A minibinder for a bacterial riboflavin kinase/FMN adenylyltransferase

The target is the bifunctional riboflavin kinase/FMN adenylyltransferase from Bacteria, an enzyme that turns riboflavin into the cofactors FMN and FAD; the sequence may be only one domain of it.

Target sequence: MAGPPYRVSGTVVQGDGRGRRIGFPTANLETWPRQVLPANGVYACWAGLADRAAPHPAVVNIGVRPTFGGQSMTVEAHLIHFAGDLYGQTLALDFVQRLRGEQRFAGIEALVAQIANDREAAQQTLASL

The binder is a minibinder of 63 residues.

Starting design: LKDDTAIVYIYVKQGKTESYLADLEVPKTEKEKDIKKKLKKVAKAVKKIFDGAEIELSYQVEN

Backbone model:
């Protein structure tokens, strides 16, 4: 579908509101139930945060995850080289490029390589703008 | 092909929260100790990719 880049906004949520561990910030976004999401996959995105003037590069996963009694759609943002507390903040995600669909991995070497490649591809895509 | 594999859903734990990481296919005959050994290697590698973050992995196996 042609058109402007999609923007998805949501609040970073955690279970009981305790802090986060440093060096691996993952944001689960609570989004509007009827907001149109891009197809399942891994994306390069710009993440806008209220306390930062410039957007931050991110790898974002849109997928379906098992839960008790069913499955739910998730938007999980991983900010590249980010140090800081995302808890309770609102993120605005600008979807720049779909990097790949969801994958199952036959071995841990392929899994690790793909995670590293996703981070690298997102950085390269976003830097070329 | 699919009759001889199981799916391991891998999650990253930080405190009381879990975030999905990836699906890993393993033989249905894979022992739990070997799955855990694989996950230790994944944790080590993910830590390096994300600048030395302290992480813990958890998993769920689907038949």
């Amino acid at each position: 579908m042609a058109g402007p880049p999609y923007r998805v906004s949501g609040t970073v949520v955690q279970g009981d509101g305790r802090g986060r561990r440093i060096g691996f910030p993952t944001a689960n976004l609570e989004t509007w139930p009827r907001q149109v999401l891009p197809a399942n996959g891994v994306y390069a995105c710009w993440a806008g945060l209220a306390d930062r003037a410039a957007p931050h590069p991110a790898v974002v996963n849109i997928g379906v995850r098992p839960t008790f009694g069913g499955q739910s759609m998730t938007v999980e943002a991983h900010l590249i080289h980010f140090a800081g507390d995302l808890y309770g903040q609102t993120l605005a995600l600008d979807f720049v490029q779909r990097l790949r669909g969801e994958q199952r991995f036959a071995g841990i070497e392929a899994l690790v390589a793909q995670i590293a490649n996703d981070r690298e591809a997102a950085q390269q895509t976003l830097a070329s703008l | 092909l699919k009759d001889d594999t199981a799916i391991v859903y891998i999650y990253v734990k930080q405190g009381k929260t879990e975030s999905y990481l990836a699906d890993l296919e393993v033989p249905k005959t894979e022992k739990e100790k070997d799955i855990k050994k694989k996950l230790k290697k994944v944790a080590k590698a993910v830590k390096k990719i994300f600048d030395g973050a302290e992480i813990e992995l958890s998993y769920q196996v689907e038949n």

In the model, the binder's second strand (residues 17 to 26) runs beside the target's R104 to G107, where D23 and E25 pair backbone to backbone with F105, and D23 also forms a salt bridge with R104. The binder's helix lies over a greasy patch of the target: K38, K41 and V42 meet I108, A45 meets V112, and I49 reaches I115 and R119. In the loop after the helix, F50 touches F24, H78, I115 and R119, and D51 bonds to H81 and R119. The structures and the effects alike are computed, the effects from scoring the modelled interfaces, and none has been measured. Each mutant below is compared with the template, the best design so far.

1. The first mutant carries two replacements in strand 2, A22R and E25D. In the template, A22 is a small residue against the target's F105 and L111, while E25 lies on R104 and pairs with the F105 backbone. The mutant is predicted to destabilize the complex strongly, and the template stays. The model cannot place the mutant with confidence, so there are no new contacts to read. A likely reason is that a long, charged arginine does not suit the greasy spot A22 fills, though E25D cannot be cleared.

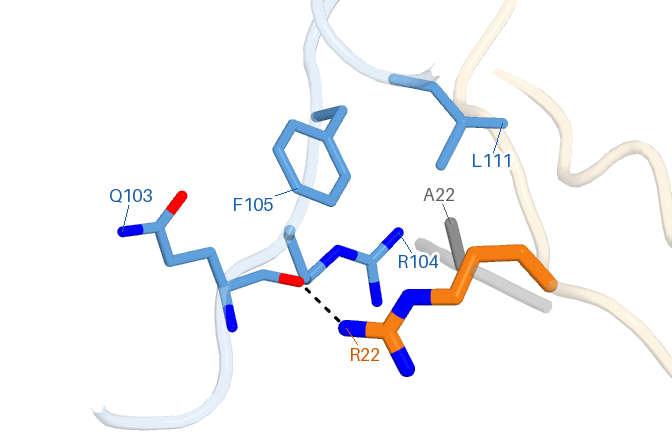
Close-up of A22R, with the old side chain in gray, the new one in orange and the target's Q103, R104, F105 and L111 in blue. These views use one predicted model apiece and draw its polar contacts as dashes; the discussion ignores those that don't recur across predictions.

2. K41Y replaces a helix lysine that lies on the target's I108. This mutant is about as likely to bind as the template, by the model, and is not carried forward. Y41 reaches further, touching I108, E109 and V112, and the neighboring V42 gains L111. The larger aromatic ring probably explains the wider contact, but that brings no predicted benefit.

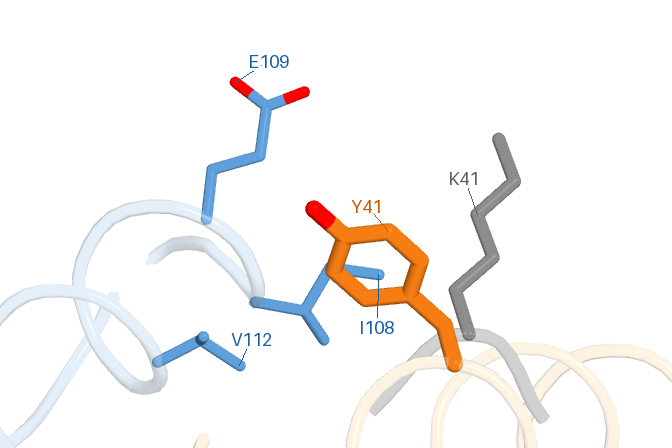
Close-up of K41Y, with the target's I108, E109 and V112.

3. Two strand 2 residues change together: T17V and D23T. T17 only grazes the target's Q14 and G15; D23 holds R104 by a salt bridge and pairs with the F105 backbone. The predicted effect is positive, and this mutant becomes the template. V17 now nestles against the target's V12, T26, A27 and Y87, as a nonpolar side chain plausibly would. T23 keeps the backbone pairing but loses the salt bridge, while the binder's E25 gains one with the same R104. The two replacements were not tested apart, so the credit is shared.

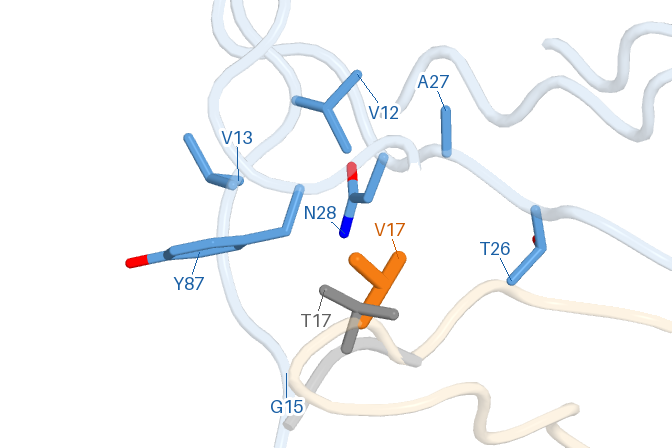
Close-up of T17V, with the target's V12, V13, G15, T26, A27, N28 and Y87.

4. I49M sits near the end of the helix, where I49 touches the target's I115, A116 and R119 and its backbone bonds to R119. Alone in this template, the replacement is predicted to destabilize the complex strongly, so it is dropped. M49 still meets I115 and R119 but loses A116 and the backbone bond. Across the interface, S19 also loses its hydrogen bonds to T26 and A27. These losses fit the direction of the result, though they may not account for its size.

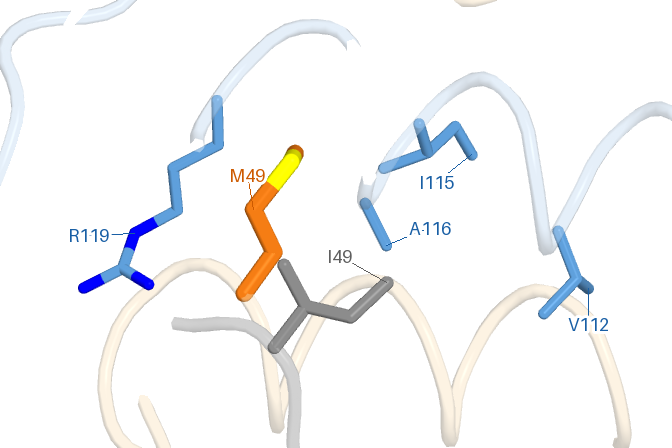
Close-up of I49M, with the target's V112, I115, A116 and R119.

5. K13D and T23Q come next. K13, on strand 1, only brushes the target's G17 and R21; T23 lies on R104 and pairs with the F105 backbone. The mutant is less likely to bind, by the model, and the template is kept. Q23 actually gains a hydrogen bond to R100 and contact with Q103, and keeps its backbone pairing, while D13 still does little. The binder settles in a different pose, and the contacts do not explain the loss.

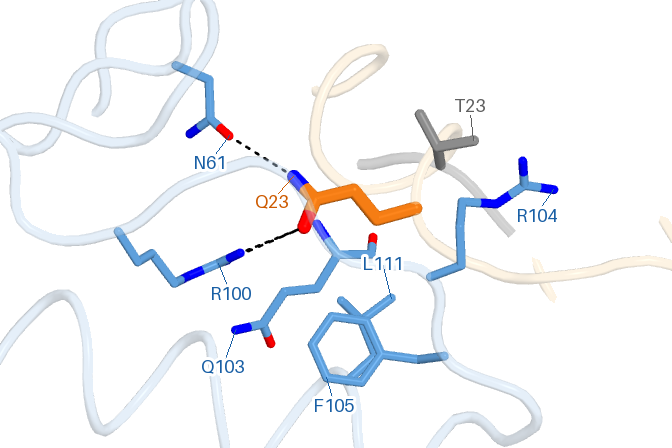
Close-up of T23Q, with the target's N61, R100, Q103, R104, F105 and L111.

6. Three replacements arrive together: S19T, I49M and F50K. S19 bonds to T26 and to the backbone of A27 and N28; I49 has the contacts described above; F50 lies on F24 and R119. This combination is predicted to stabilize the complex, and it becomes the new template. The pose shifts: T19 rests on E76 and H78, M49 pairs with the H81 backbone, and the K50 side chain bonds to the L79 backbone. The binder's Q14 also bonds to the F82 backbone. I49M failed alone, so its value seems to depend on its surroundings, and no single replacement can claim the gain. One plausible factor is that a polar, charged lysine can bond where phenylalanine could not.

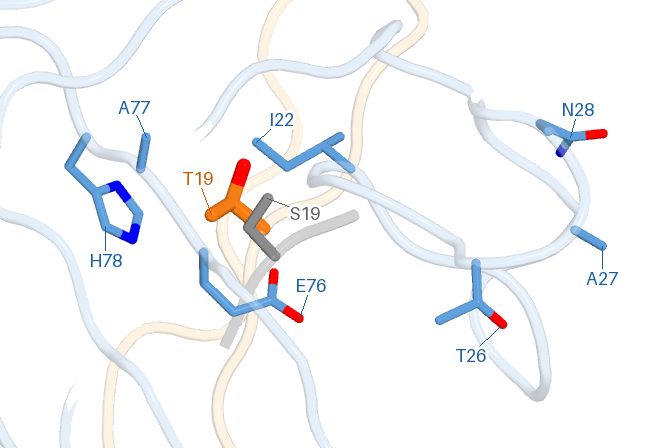
Close-up of S19T, with the target's I22, T26, A27, N28, E76, A77 and H78.

7. This mutant combines K16R, V42L and A45M. K16 lies against Y87 and its backbone bonds to D85; V42 meets I108 and L111; A45 meets I115. The model predicts no real change, and the template stays. R16 adds a salt bridge with D85, as opposite charges allow, L42 trades I108 for V112, and M45 adds A116. A22 loses F105, which may offset some of these gains.

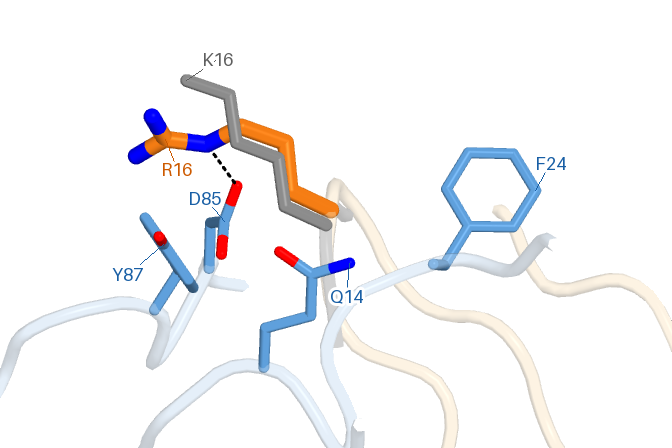
Close-up of K16R, with the target's Q14, F24, D85 and Y87.

8. L24A and K50R are paired here. L24 fills a space beside F105 and G107, and the K50 side chain bonds to the L79 backbone. The predicted effect is strongly negative, and neither replacement is kept. A24 touches only I108, and R50 forms a salt bridge with E76 in place of the L79 bond. The pose shifts, and the binder's Q14 loses its bonds to the F82 and G84 backbone. Alanine is probably too small to replace leucine's greasy contact, but K50R may share the blame.

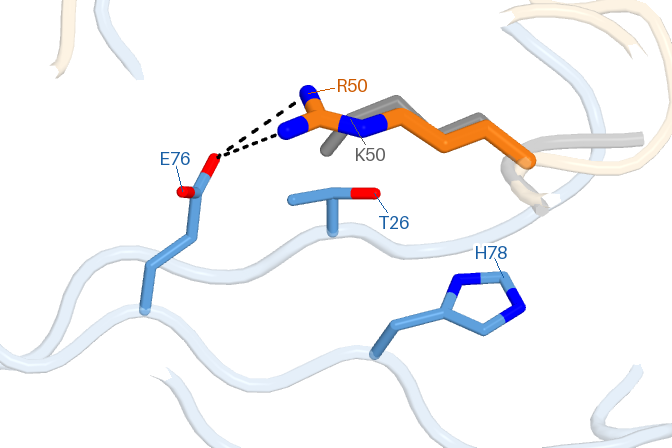
Close-up of K50R, with the target's T26, E76 and H78.

9. Y20E, K38L and K50S are made at once. Y20 lies across N61, R65 and E76, and its backbone bonds to E76 and H78; K38 touches I108; K50 bonds to L79. By the model, this mutant is far less likely to bind, and it is set aside. No trustworthy pose emerges. Y20E removes an aromatic ring and puts a negative charge near the target's E76, a plausible fault, but the three changes cannot be separated here.

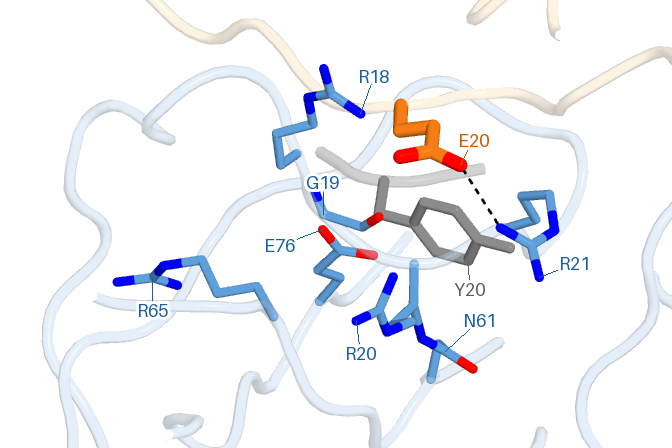
Close-up of Y20E, with the target's R18, G19, R20, R21, N61, R65 and E76.

10. K48Q changes a helix residue with no steady contact to the target. Predicted stability is essentially unchanged, and the template stands. Q48 merely grazes R119. A position this far out of the interface probably has little influence on it.

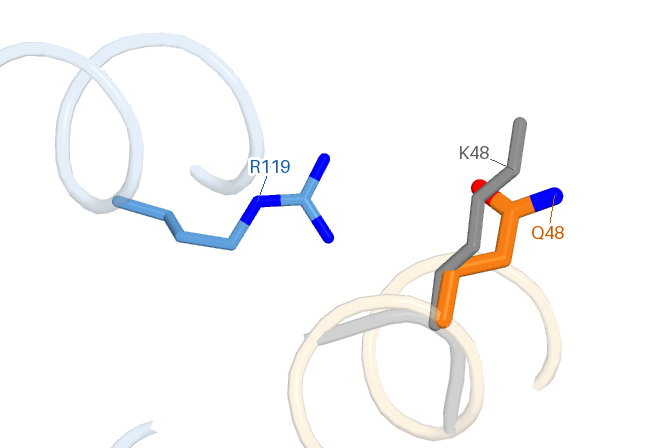
Close-up of K48Q, with the target's R119.

11. E18N is on strand 2, where E18 pairs backbone to backbone with the target's I22. The mutant is neither more nor less likely to bind, by the model, and is not adopted. N18 pairs with A27 instead, and K50 gains contact with H78, but Y20 loses its backbone bond to E76 and D51 loses its bond to H81. The gains and losses may roughly cancel.

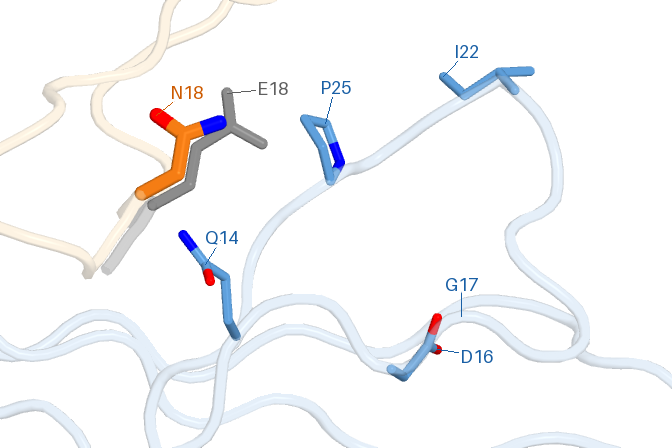
Close-up of E18N, with the target's Q14, D16, G17, I22 and P25.

12. K50F puts phenylalanine back at the loop position where K50 bonds to the L79 backbone. It is predicted to destabilize the complex strongly, and the template keeps its lysine. F50 lies on R119, the pose shifts, and the binder's Q14 loses its bonds to F82 and G84. Phenylalanine's side chain cannot make the hydrogen bond that lysine makes, which probably contributes.

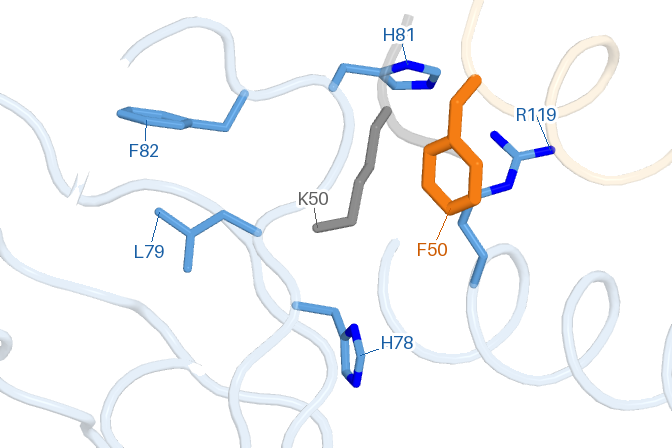
Close-up of K50F, with the target's H78, L79, H81, F82 and R119.

13. K50S tests a small polar residue at the same place, again at the cost of the bond to L79. The predicted effect is strongly negative, and the replacement is rejected. S50 touches F24 instead, Q14 loses its bond to F82, and K16 loses its backbone bond to D85. Serine is polar but short, so it probably cannot reach as lysine does.

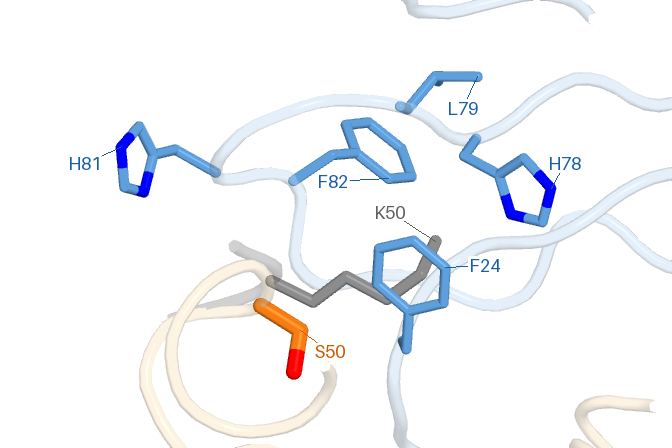
Close-up of K50S, with the target's F24, H78, L79, H81 and F82.

14. E25M replaces the strand 2 glutamate that lies on R104 and pairs with the F105 backbone. The model sees no meaningful difference, and the template is unchanged. M25 keeps both contacts and adds A106. The negative charge therefore seems dispensable here, perhaps because the backbone pairing survives.

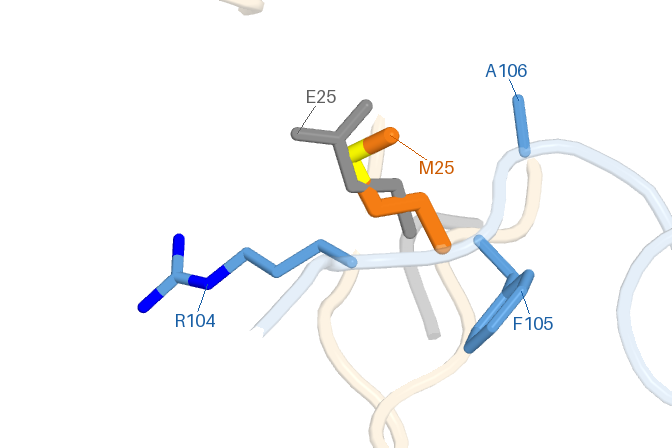
Close-up of E25M, with the target's R104, F105 and A106.

15. K16R returns, now with K38R and A45D. K16 meets Y87 and D85, K38 touches I108, and A45 touches I115. This mutant is predicted to be much less stable in complex, so it goes no further. Its pose cannot be trusted. K16R was harmless in an earlier combination, so suspicion falls more on A45D, which sets a charge against greasy I115; K38R is not excluded.

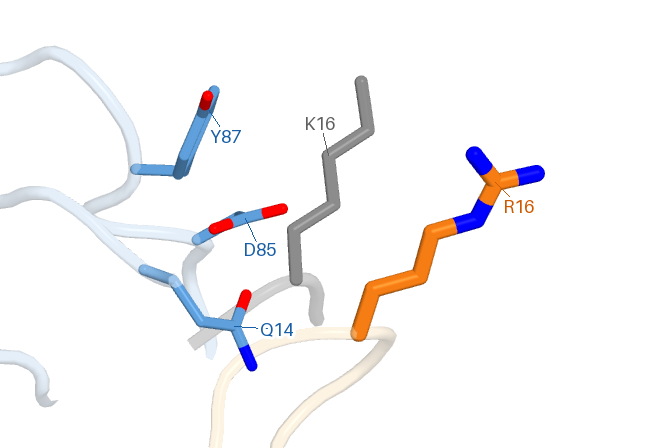
Close-up of K16R, with the target's Q14, D85 and Y87.

16. D51P changes the loop after the helix, where D51 bonds to H81 and rests on it. The replacement is predicted to stabilize the complex, and this mutant becomes the template. P51 still rests on H81, while K50 gains a hydrogen bond and contact with H78, and L24 gains L111. A22 loses F105 and V42 loses L111. The new contacts at K50 may outweigh the lost bond to H81.

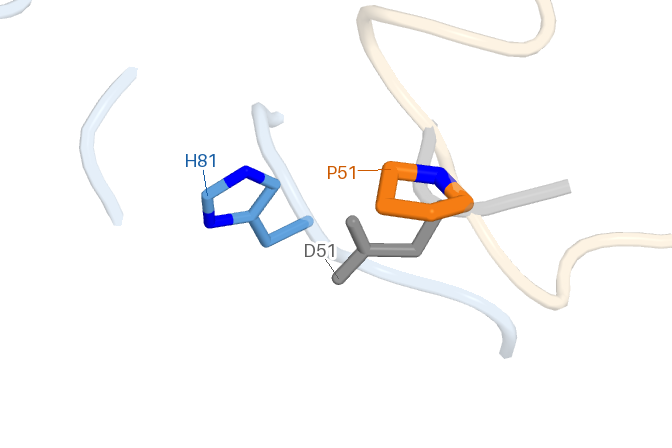
Close-up of D51P, with the target's H81.

17. L24A and E25K are neighbors on strand 2. L24 touches F105, G107, I108 and L111; E25 lies on R104 and pairs with F105. Together they make binding far less likely, by the model, and the template stays. A24 keeps only I108, K25 keeps the pairing but leaves R104, and Q14 again loses its bonds to F82 and G84. Lost greasy contact at 24 and like charges at 25 and R104 are both plausible causes.

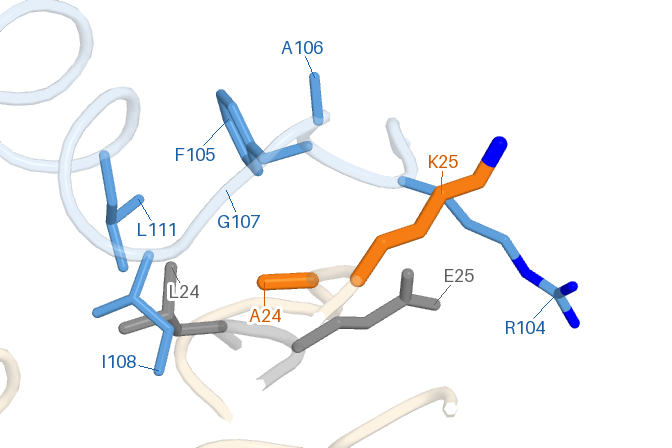
Close-up of L24A and E25K, with the target's R104, F105, A106, G107, I108 and L111.

18. T5M, Q14I and Q60F are combined. T5 and Q60 have no steady contact with the target, whereas the Q14 side chain bonds to the backbone of F82 and G84. The mutant is predicted to destabilize the complex strongly and is discarded. The model offers no dependable pose. Isoleucine cannot make Q14's hydrogen bonds, which is the likeliest fault, though the two other replacements add exposed greasy surface.

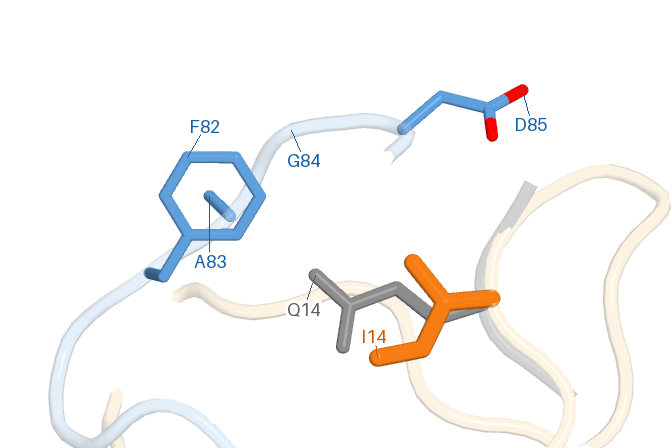
Close-up of Q14I, with the target's F82, A83, G84 and D85.

19. I7N, E25Y and A45L are made together. I7 and E25 both lie on R104, E25 also pairs with F105, and A45 touches I115. The predicted effect is strongly negative, and the template remains. Again no pose can be relied on. I7N swaps a greasy residue for a polar one, a possible cause, but nothing here separates the three.

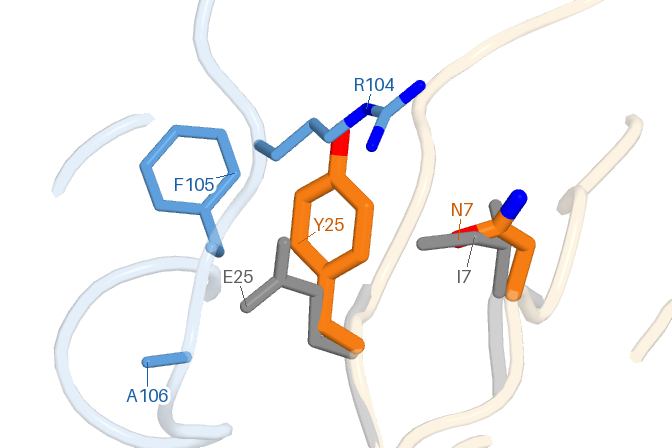
Close-up of E25Y and I7N, with the target's R104, F105 and A106.

The overall best is the mutant with D51P, which carries T17V, S19T, D23T, I49M, F50K and D51P relative to the start. It is predicted to bind far better than the starting design.

Final design: LKDDTAIVYIYVKQGKVETYLATLEVPKTEKEKDIKKKLKKVAKAVKKMKPGAEIELSYQVEN

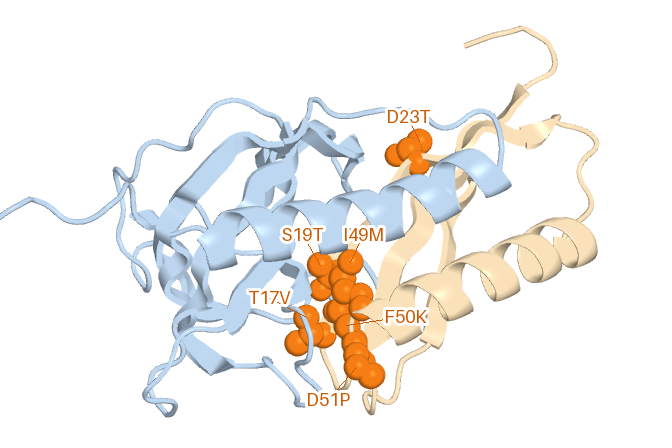
The whole final complex, with the target in pale blue, the binder in pale orange and the side chains that differ from the start as orange spheres.

What does this target want from a binder? The predictions favor a strand whose backbone pairs with F105, through binder positions 23 and 25. Position 25 tolerates methionine as well as glutamate; its other replacements failed only in company. Beside it, the predictions favor a small residue at 22 and a full-sized greasy one at 24, against F105, I108 and L111, although neither was tested alone. Valine at 17 suits the pocket near Y87, with the same caution.

The clearest single position is 50. In the later template, lysine there, bonding to L79 or H78, is favored over phenylalanine and serine, each tested alone; arginine failed alongside L24A. Next to it, proline at 51 is favored over aspartate. Methionine at 49 helps only in the right setting. Glutamine at 14, bonding to the F82 and G84 backbone, and tyrosine at 20, lying on N61 and R65, look worth keeping, though their replacements were tested only in groups.

Things to avoid, on this evidence, are charges pushed against the greasy patch of I108, L111 and I115, and the loss of side chains that bond to the target's backbone. Changes at 41 and 48 matter little, so they offer room for other needs.